# Tuning a nanobody against KhpA

The target is the bacterial RNA-binding protein KhpA: MKEFIEYLVKQLVNKPDEVEVDETADNGSFAYKIKVANEDMGIVIGKEGKNIKSIRNLAKSKAIKENIRINIELLETSEVM

The starting nanobody, numbered sequentially along its chain, is: EVQLVESGGGLVQPGRSLTLSCAASGFTLGGKYAGWYRQAPGKQRELVAAIAGSHINYADSVKGRFTISRDNAKNSIYLQMNSLRPEDTALYYCAAFDQYEMDLYWGQGTQVTVSS

A model of the two together, with the target as the first chain:
């Protein structure tokens, strides 16, 4: 799953080496947090959010096939602790 | 309730300036991806300017004339539009990305008309 999400995002962006997908387990589900370069945020989101929605839908379809529950987030790059 | 409210549109002569404002409520803009889109009659909605963290991107047609800015204290973004041209006439939308919903929130739009 993690590698699948990484592959999809890396095909869209200008800085594939800055793509990170963190996987965490959370009470019977998996959370995936996608980080990209700031300049790639618009590309990953796509016109009217179509790209990021497509990534989510593909990942959720794979999750159904694998019988797991997932949550996916695209992180902002200036997230403050 | 999440809202984006645009203001500052109007009718102006070519070569004049306008400042658009977008106030966000129900969420914090922070460093989120946010920007301005526009839709001219009979055309698809196009990106005008976007900001994500410290990165700013402009459409080629507006570079050097328009400036996007963010004021986190007012939870707002702005678009300074200088040297306006008739082809800038459009309905201007504010949009922001919600990482939890994985979608863009949109405002209702503010009309900018550039005509003699």
């Amino acid at each position: 799953m993690k590698e699948f999400i990484e592959y999809l995002v890396k095909q869209l962006v200008n800085k594939p080496d800055e793509v990170e997908v963190d996987e965490t387990a959370d009470n019977g589900s998996f959370a995936y947090k996608i980080k990209v370069a700031n300049e790639d945020m618009g590309i990953v989101i796509g016109k009217e959010g179509k790209n990021i929605k497509s990534i989510r839908n593909l990942a959720k379809s794979k999750a159904i096939k694998e019988n797991i529950r997932i949550n996916i987030e695209l992180l902002e790059t200036s997230e403050v602790m | 309730e999440v809202q984006l409210v645009e203001s500052g549109g109007g009718l102006v002569q070519p070569g004049r300036s306008l400042t658009l404002s977008c106030a966000a409520s129900g969420f914090t803009l922070g460093g989120k991806y946010a920007g301005w889109y526009r839709q001219a009659p009979g055309k698809q909605r196009e990106l005008v300017a976007a900001i994500a963290g410290s990165h700013i991107n402009y459409a080629d047609s507006v570079k050097g004339r328009f400036t996007i800015s963010r004021d986190n204290a007012k939870n707002s973004i702005y678009l300074q539009m200088n040297s306006l041209r008739p082809e800038d006439t459009a309905l201007y939308y504010c949009a922001a990305f919600d990482q939890y919903e994985m979608d863009l929130y949109w405002g209702q739009g503010t009309q900018v008309t550039v005509s003699s």

All structures and binding changes here are computed predictions, not experimental observations.

## CDR3 and the neighbouring loops

The predicted effect of G53L+L104K on binding is strongly negative. In the starting nanobody, Gly53 grazes the target's Asn38, while Leu104 rests against the target's Ile45 and Glu48. The candidate has no reliable modelled pose, so explanations are guesses: leucine may crowd CDR2, or lysine may put a charge beside nonpolar Ile45.

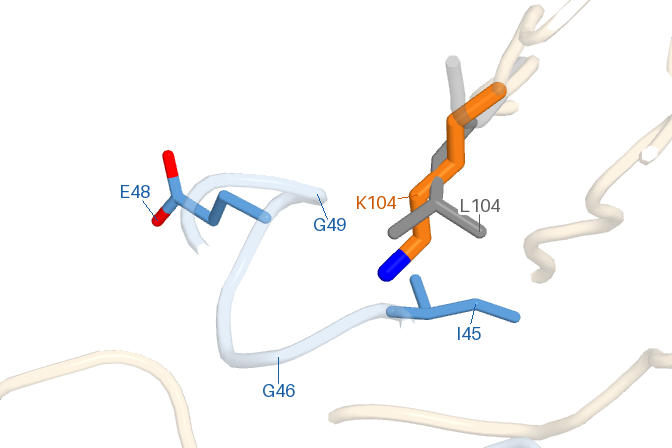
L104K on the earlier design's pose near target Ile45 and Glu48, with the old side chain gray, the new one orange and target residues blue. Throughout, dashed lines are the polar contacts of just the one model drawn; the description keeps to bonds found in a majority of the models.

E101S+M102L is predicted to enhance affinity and becomes the running best. Ser101 keeps a backbone hydrogen bond to the target's Arg56, while Leu102 retains methionine's contacts with the target's Ile52, Arg56 and Glu73 but drops Ile72 and Leu74. Elsewhere, binder Gln99 gains a backbone-to-backbone hydrogen bond with target Leu74, and binder Leu104 leaves Ile45. The new backbone pairing may help, as may shedding a negative charge near an acidic stretch of KhpA.

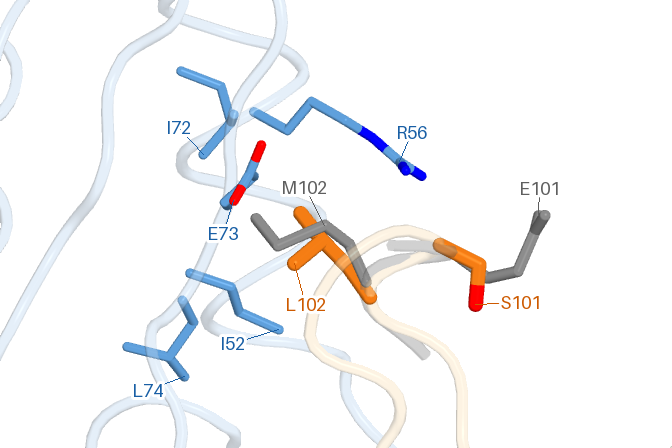
M102L and E101S with target Ile52, Arg56, Ile72, Glu73 and Leu74.

With Y33H+A52H+D103Q, the nanobody is expected to bind far less avidly. Its Tyr33 covers Met41, Gly42 and Ile45 on a helical part of the target, whereas histidine reaches only Ile45. Gln103 gives up aspartate's salt bridge to target Lys53. His52 keeps target Met41 and adds Glu76, apparently too little compensation.

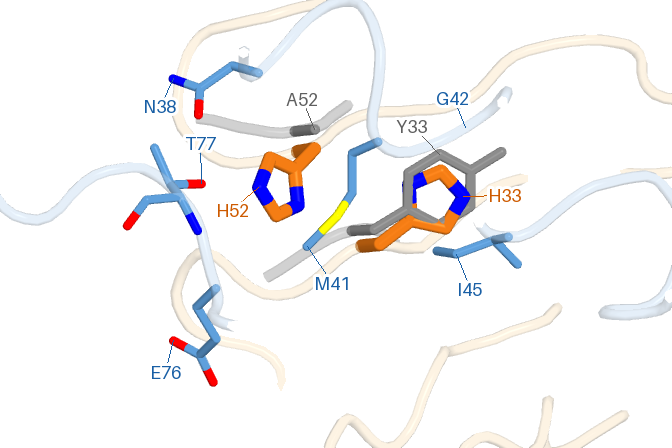
A52H and Y33H with target Met41, Gly42, Ile45 and Glu76.

In the model, G31Y+S101W performs worse than the running best. Tyr31 keeps glycine's backbone hydrogen bond to target Thr77, touches Ser78 and hydrogen-bonds to Glu79, while Trp101 preserves the backbone bond to target Arg56. These contacts do not explain the decline.

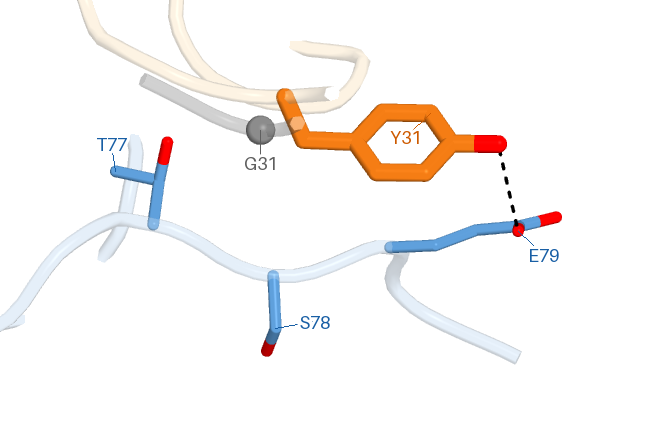
G31Y with target Thr77, Ser78 and Glu79.

## CDR1 and CDR2 around the target's Met41 and Glu76

The computed effect of G30N+H55I on binding is positive, and both mutations carry forward. Asn30 only brushes target Glu79, as glycine does, and Ile55 takes over histidine's place against target Asn38 and Glu39. The visible gain is a backbone-to-backbone hydrogen bond between binder Gly31 and target Thr77, suggesting that CDR1 sits better.

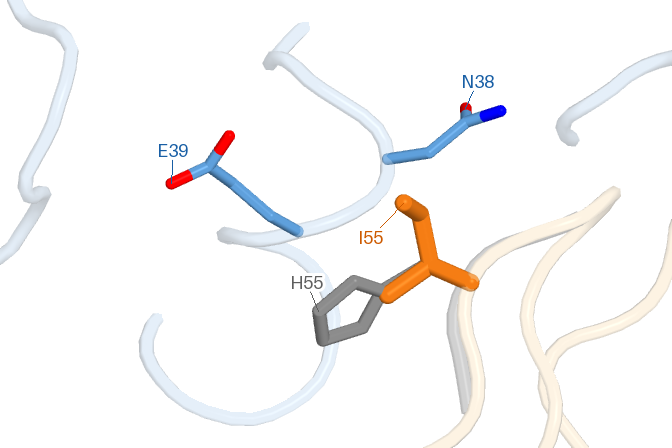
H55I with target Asn38 and Glu39.

Y33H+A52V is predicted to reduce affinity sharply. Binder Tyr33 and Ala52 both touch target Met41 beforehand, and afterwards the model cannot place the nanobody with any certainty. Both candidates carrying His33 fare badly, hinting that this largely nonpolar patch needs tyrosine's larger ring, though neither tests it alone.

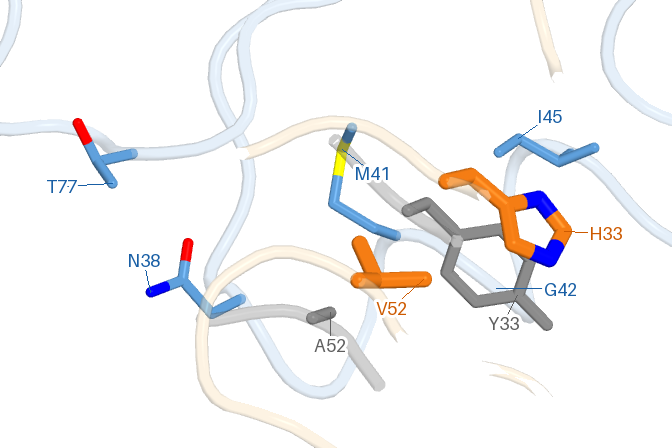
Y33H and A52V with target Asn38, Met41, Gly42 and Ile45.

With K32Y+S101Q, predicted binding is much weaker. No dependable pose emerges, but tyrosine cannot reproduce the salt bridge from binder Lys32 to target Glu76. That seems the likelier cost, since position 101 holds target Arg56 through its backbone, which glutamine also offers.

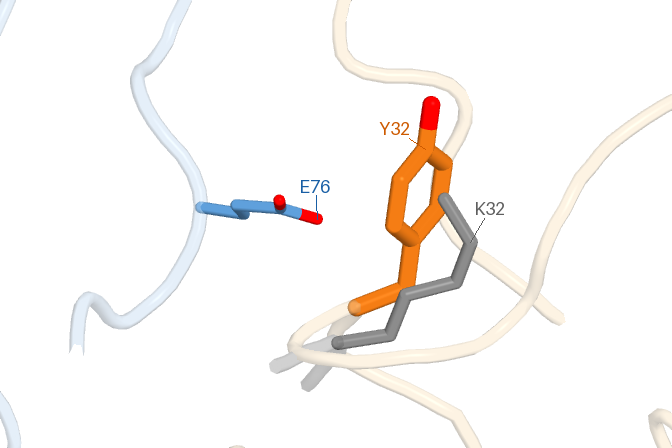
K32Y with target Glu76.

G31S+K32Y+F97N performs far worse in the model than the running best, again without a trustworthy pose. Besides removing the Lys32 charge, it replaces the flexible glycine paired with target Thr77. It also puts a small polar side chain where Phe97 meets the target's hydrophobic Ile45, Ile52 and Leu74. Any of these could hurt.

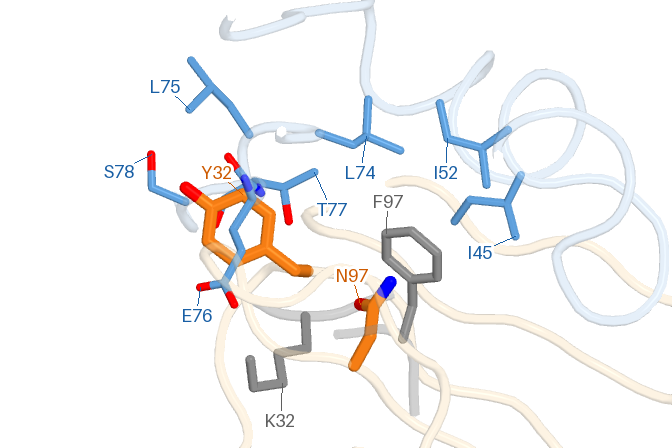
F97N and K32Y on the earlier design's pose, with target Ile45, Ile52, Leu74 and Glu76.

## The contacts with the target's Asn38 and Glu73

The predicted effect of A52V+I55H+Y100T on binding is positive, making it the running best. Where alanine touches only target Met41, Val52 also reaches Asn38 and Thr77, plausibly filling spare room. His55 keeps the same partners as isoleucine, and Thr100 merely skims target Ile72 and Glu73, loosening tyrosine's contact with the latter. Binder Gln99 gains a hydrogen bond to the target's Glu76 backbone, while Gly31 loses a bond to Thr77 and Asp103 fits less closely against target Lys53. Valine's presence here further implicates His33 in the earlier Y33H+A52V result.

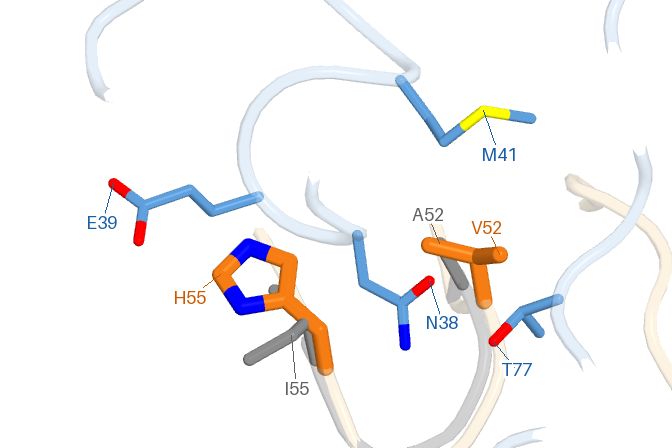
A52V and I55H with target Asn38, Glu39, Met41 and Thr77.

H55N+T100M is computed to be an affinity-reducing change. Asn55 still lies against target Asn38 and Glu39, and Met100 meets target Glu73 more fully than threonine does. The contacts offer no clear reason for the loss.

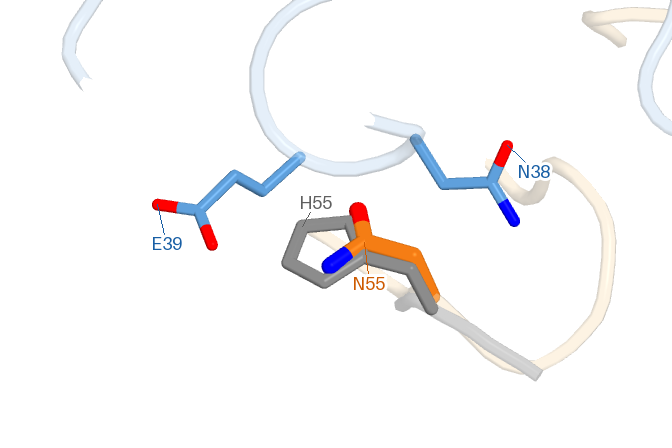
H55N with target Asn38 and Glu39.

With H55T+T100V, the nanobody is expected to bind far less avidly. Again position 55 keeps target Asn38 and Glu39, and position 100 closes on target Glu73. Small polar side chains may fill position 55 less well than histidine or isoleucine, but the accompanying mutations at 100 could equally be responsible.

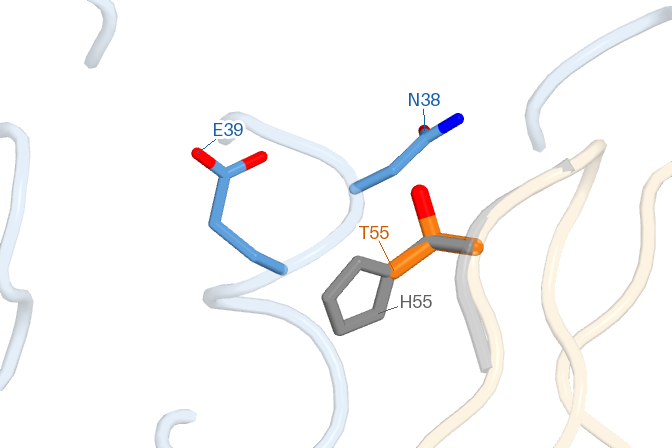
H55T with target Asn38 and Glu39.

N30Q+T100Y is predicted to outperform the running best and replaces it. Gln30, like asparagine, only grazes target Glu76 and Met81. Tyr100 restores a fuller contact with target Glu73, although binder Gln99 loses its bond to the Glu76 backbone. A broad ring lying against the target's strand is a plausible source of the gain, but the mutations are not tested separately.

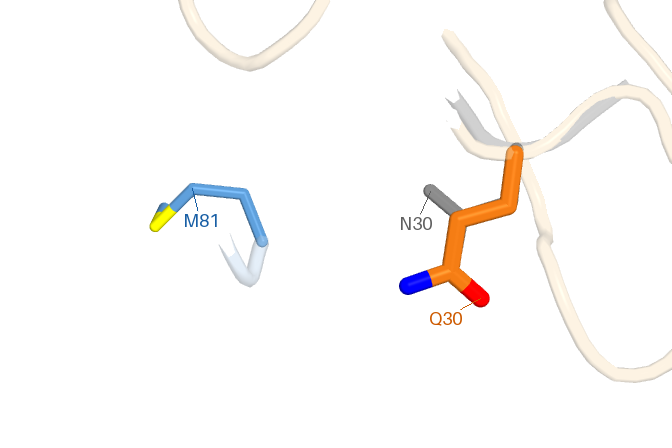
N30Q with target Met81.

## CDR2 and the target's C-terminal loop

The modelled effect of V52D+G53R+H55F on binding is strongly negative. Asp52 loses target Asn38 but hydrogen-bonds to Thr77, and Phe55 keeps histidine's partners. Arg53 goes well beyond glycine's light touch, forming a salt bridge with target Glu76 and lying along Thr77 to Glu79. However, the Gly31 backbone pairing with Thr77 disappears, as do the hydrogen bonds from binder Ser54 to Glu79. Those losses, plus a charge beside target Met41, may outweigh the gains.

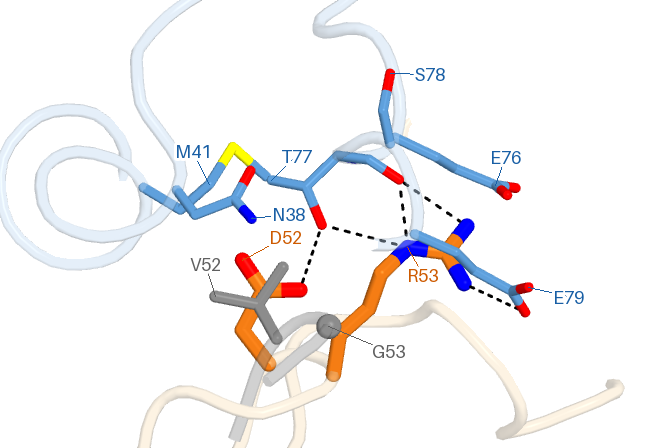
G53R and V52D with target Met41, Glu76, Thr77 and Glu79.

S54G+F97W is predicted to reduce affinity greatly and yields no reliable pose. Binder Ser54 hydrogen-bonds to target Glu79 through both backbone and side chain and touches Met81; glycine lacks its hydroxyl. Tryptophan, meanwhile, may be too bulky for Phe97's place among target Ile45, Ile52 and Leu74.

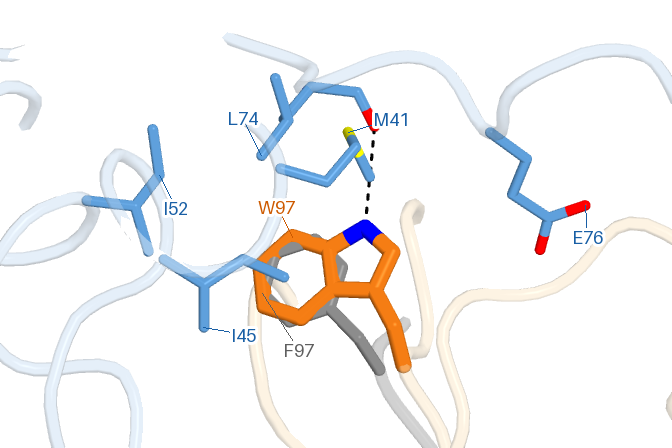
F97W with target Ile45, Ile52 and Leu74.

With V52H+S54M, the nanobody is expected to hold the target much less tightly. His52 keeps valine's partners and adds a hydrogen bond to the target's Thr77 backbone, while binder Asp103 settles against target Lys53. Met54, however, makes no lasting contact, so losing serine's hold on target Glu79 and Met81 is a likely cost.

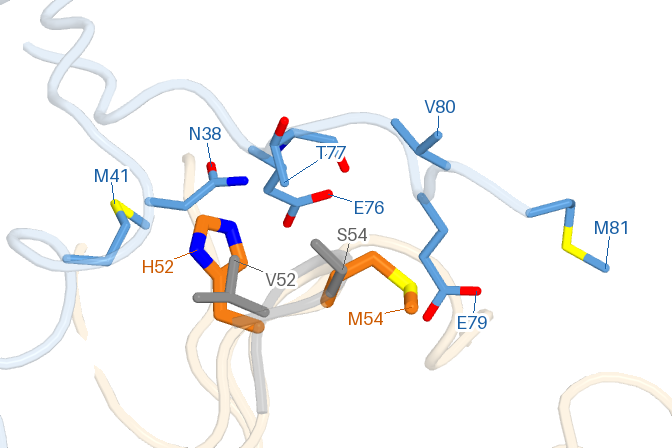
V52H and S54M with target Met41, Thr77, Glu79 and Met81.

## Around the target's Lys53 and Met41

Y33Q+S54A+D103L performs far worse in the model than the running best, and its pose is uncertain. It removes the binder's ring over target Met41, its hydroxyl for target Glu79 and its charge opposite target Lys53. Their individual costs cannot be separated.

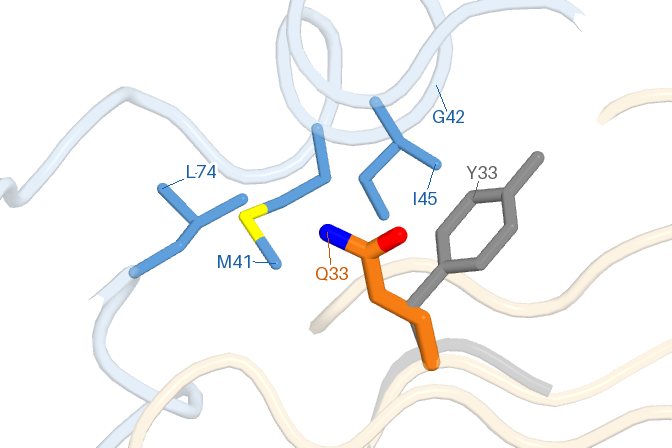
Y33Q on the earlier design's pose, with target Met41, Gly42 and Ile45.

The predicted effect of Q99Y+D103Y on binding is strongly negative. Tyr99 keeps the backbone pairing with target Leu74 and spreads onto Met41 and Leu75, but lacks glutamine's hydrogen bond to Glu73. Tyr103 forfeits the Lys53 salt bridge and finds no stable partner. Binder Gly31, Tyr33 and Arg45 also lose their respective links to target Thr77, Met41 and Glu48, suggesting that the disturbance spreads across the interface.

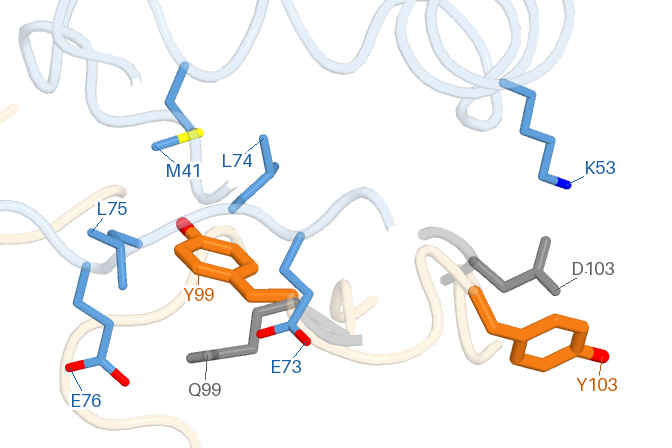
Q99Y and D103Y with target Met41, Lys53, Glu73 and Leu74.

## The whole interface

The best design overall carries G30Q+A52V+E101S+M102L relative to the start and is predicted to bind far better, in a well-defined pose: EVQLVESGGGLVQPGRSLTLSCAASGFTLQGKYAGWYRQAPGKQRELVAAIVGSHINYADSVKGRFTISRDNAKNSIYLQMNSLRPEDTALYYCAAFDQYSLDLYWGQGTQVTVSS

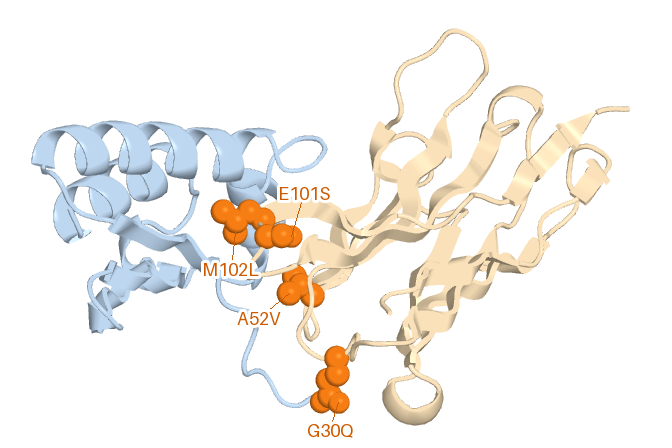
The final complex, with KhpA pale blue, the nanobody pale orange and side chains that differ from the start as orange spheres.

The predictions favor a binder that covers KhpA's nonpolar patches with well-sized side chains: Tyr33 over Met41 and Ile45, Phe97 among Ile45, Ile52 and Leu74, compact Val52 beside Met41, and Leu102 against Ile52. Around these, they favor complementary charges, with binder Lys32, Arg45 and Asp103 facing target Glu76, Glu48 and Lys53.

Along the target's strand and C-terminal loop, the favored design pairs backbones through Gln99 and Gly31, offers Ser54's hydroxyl to Glu79 and lays Tyr100 against Glu73. Histidine or isoleucine appears to suit binder position 55, beside target Asn38 and Glu39.

Since every candidate combines mutations, these preferences are inferences. They argue against shrinking Tyr33, resizing Phe97, removing the salt bridges or replacing Ser54, and against bulky substitutions that gain new contacts at the expense of existing hydrogen bonds.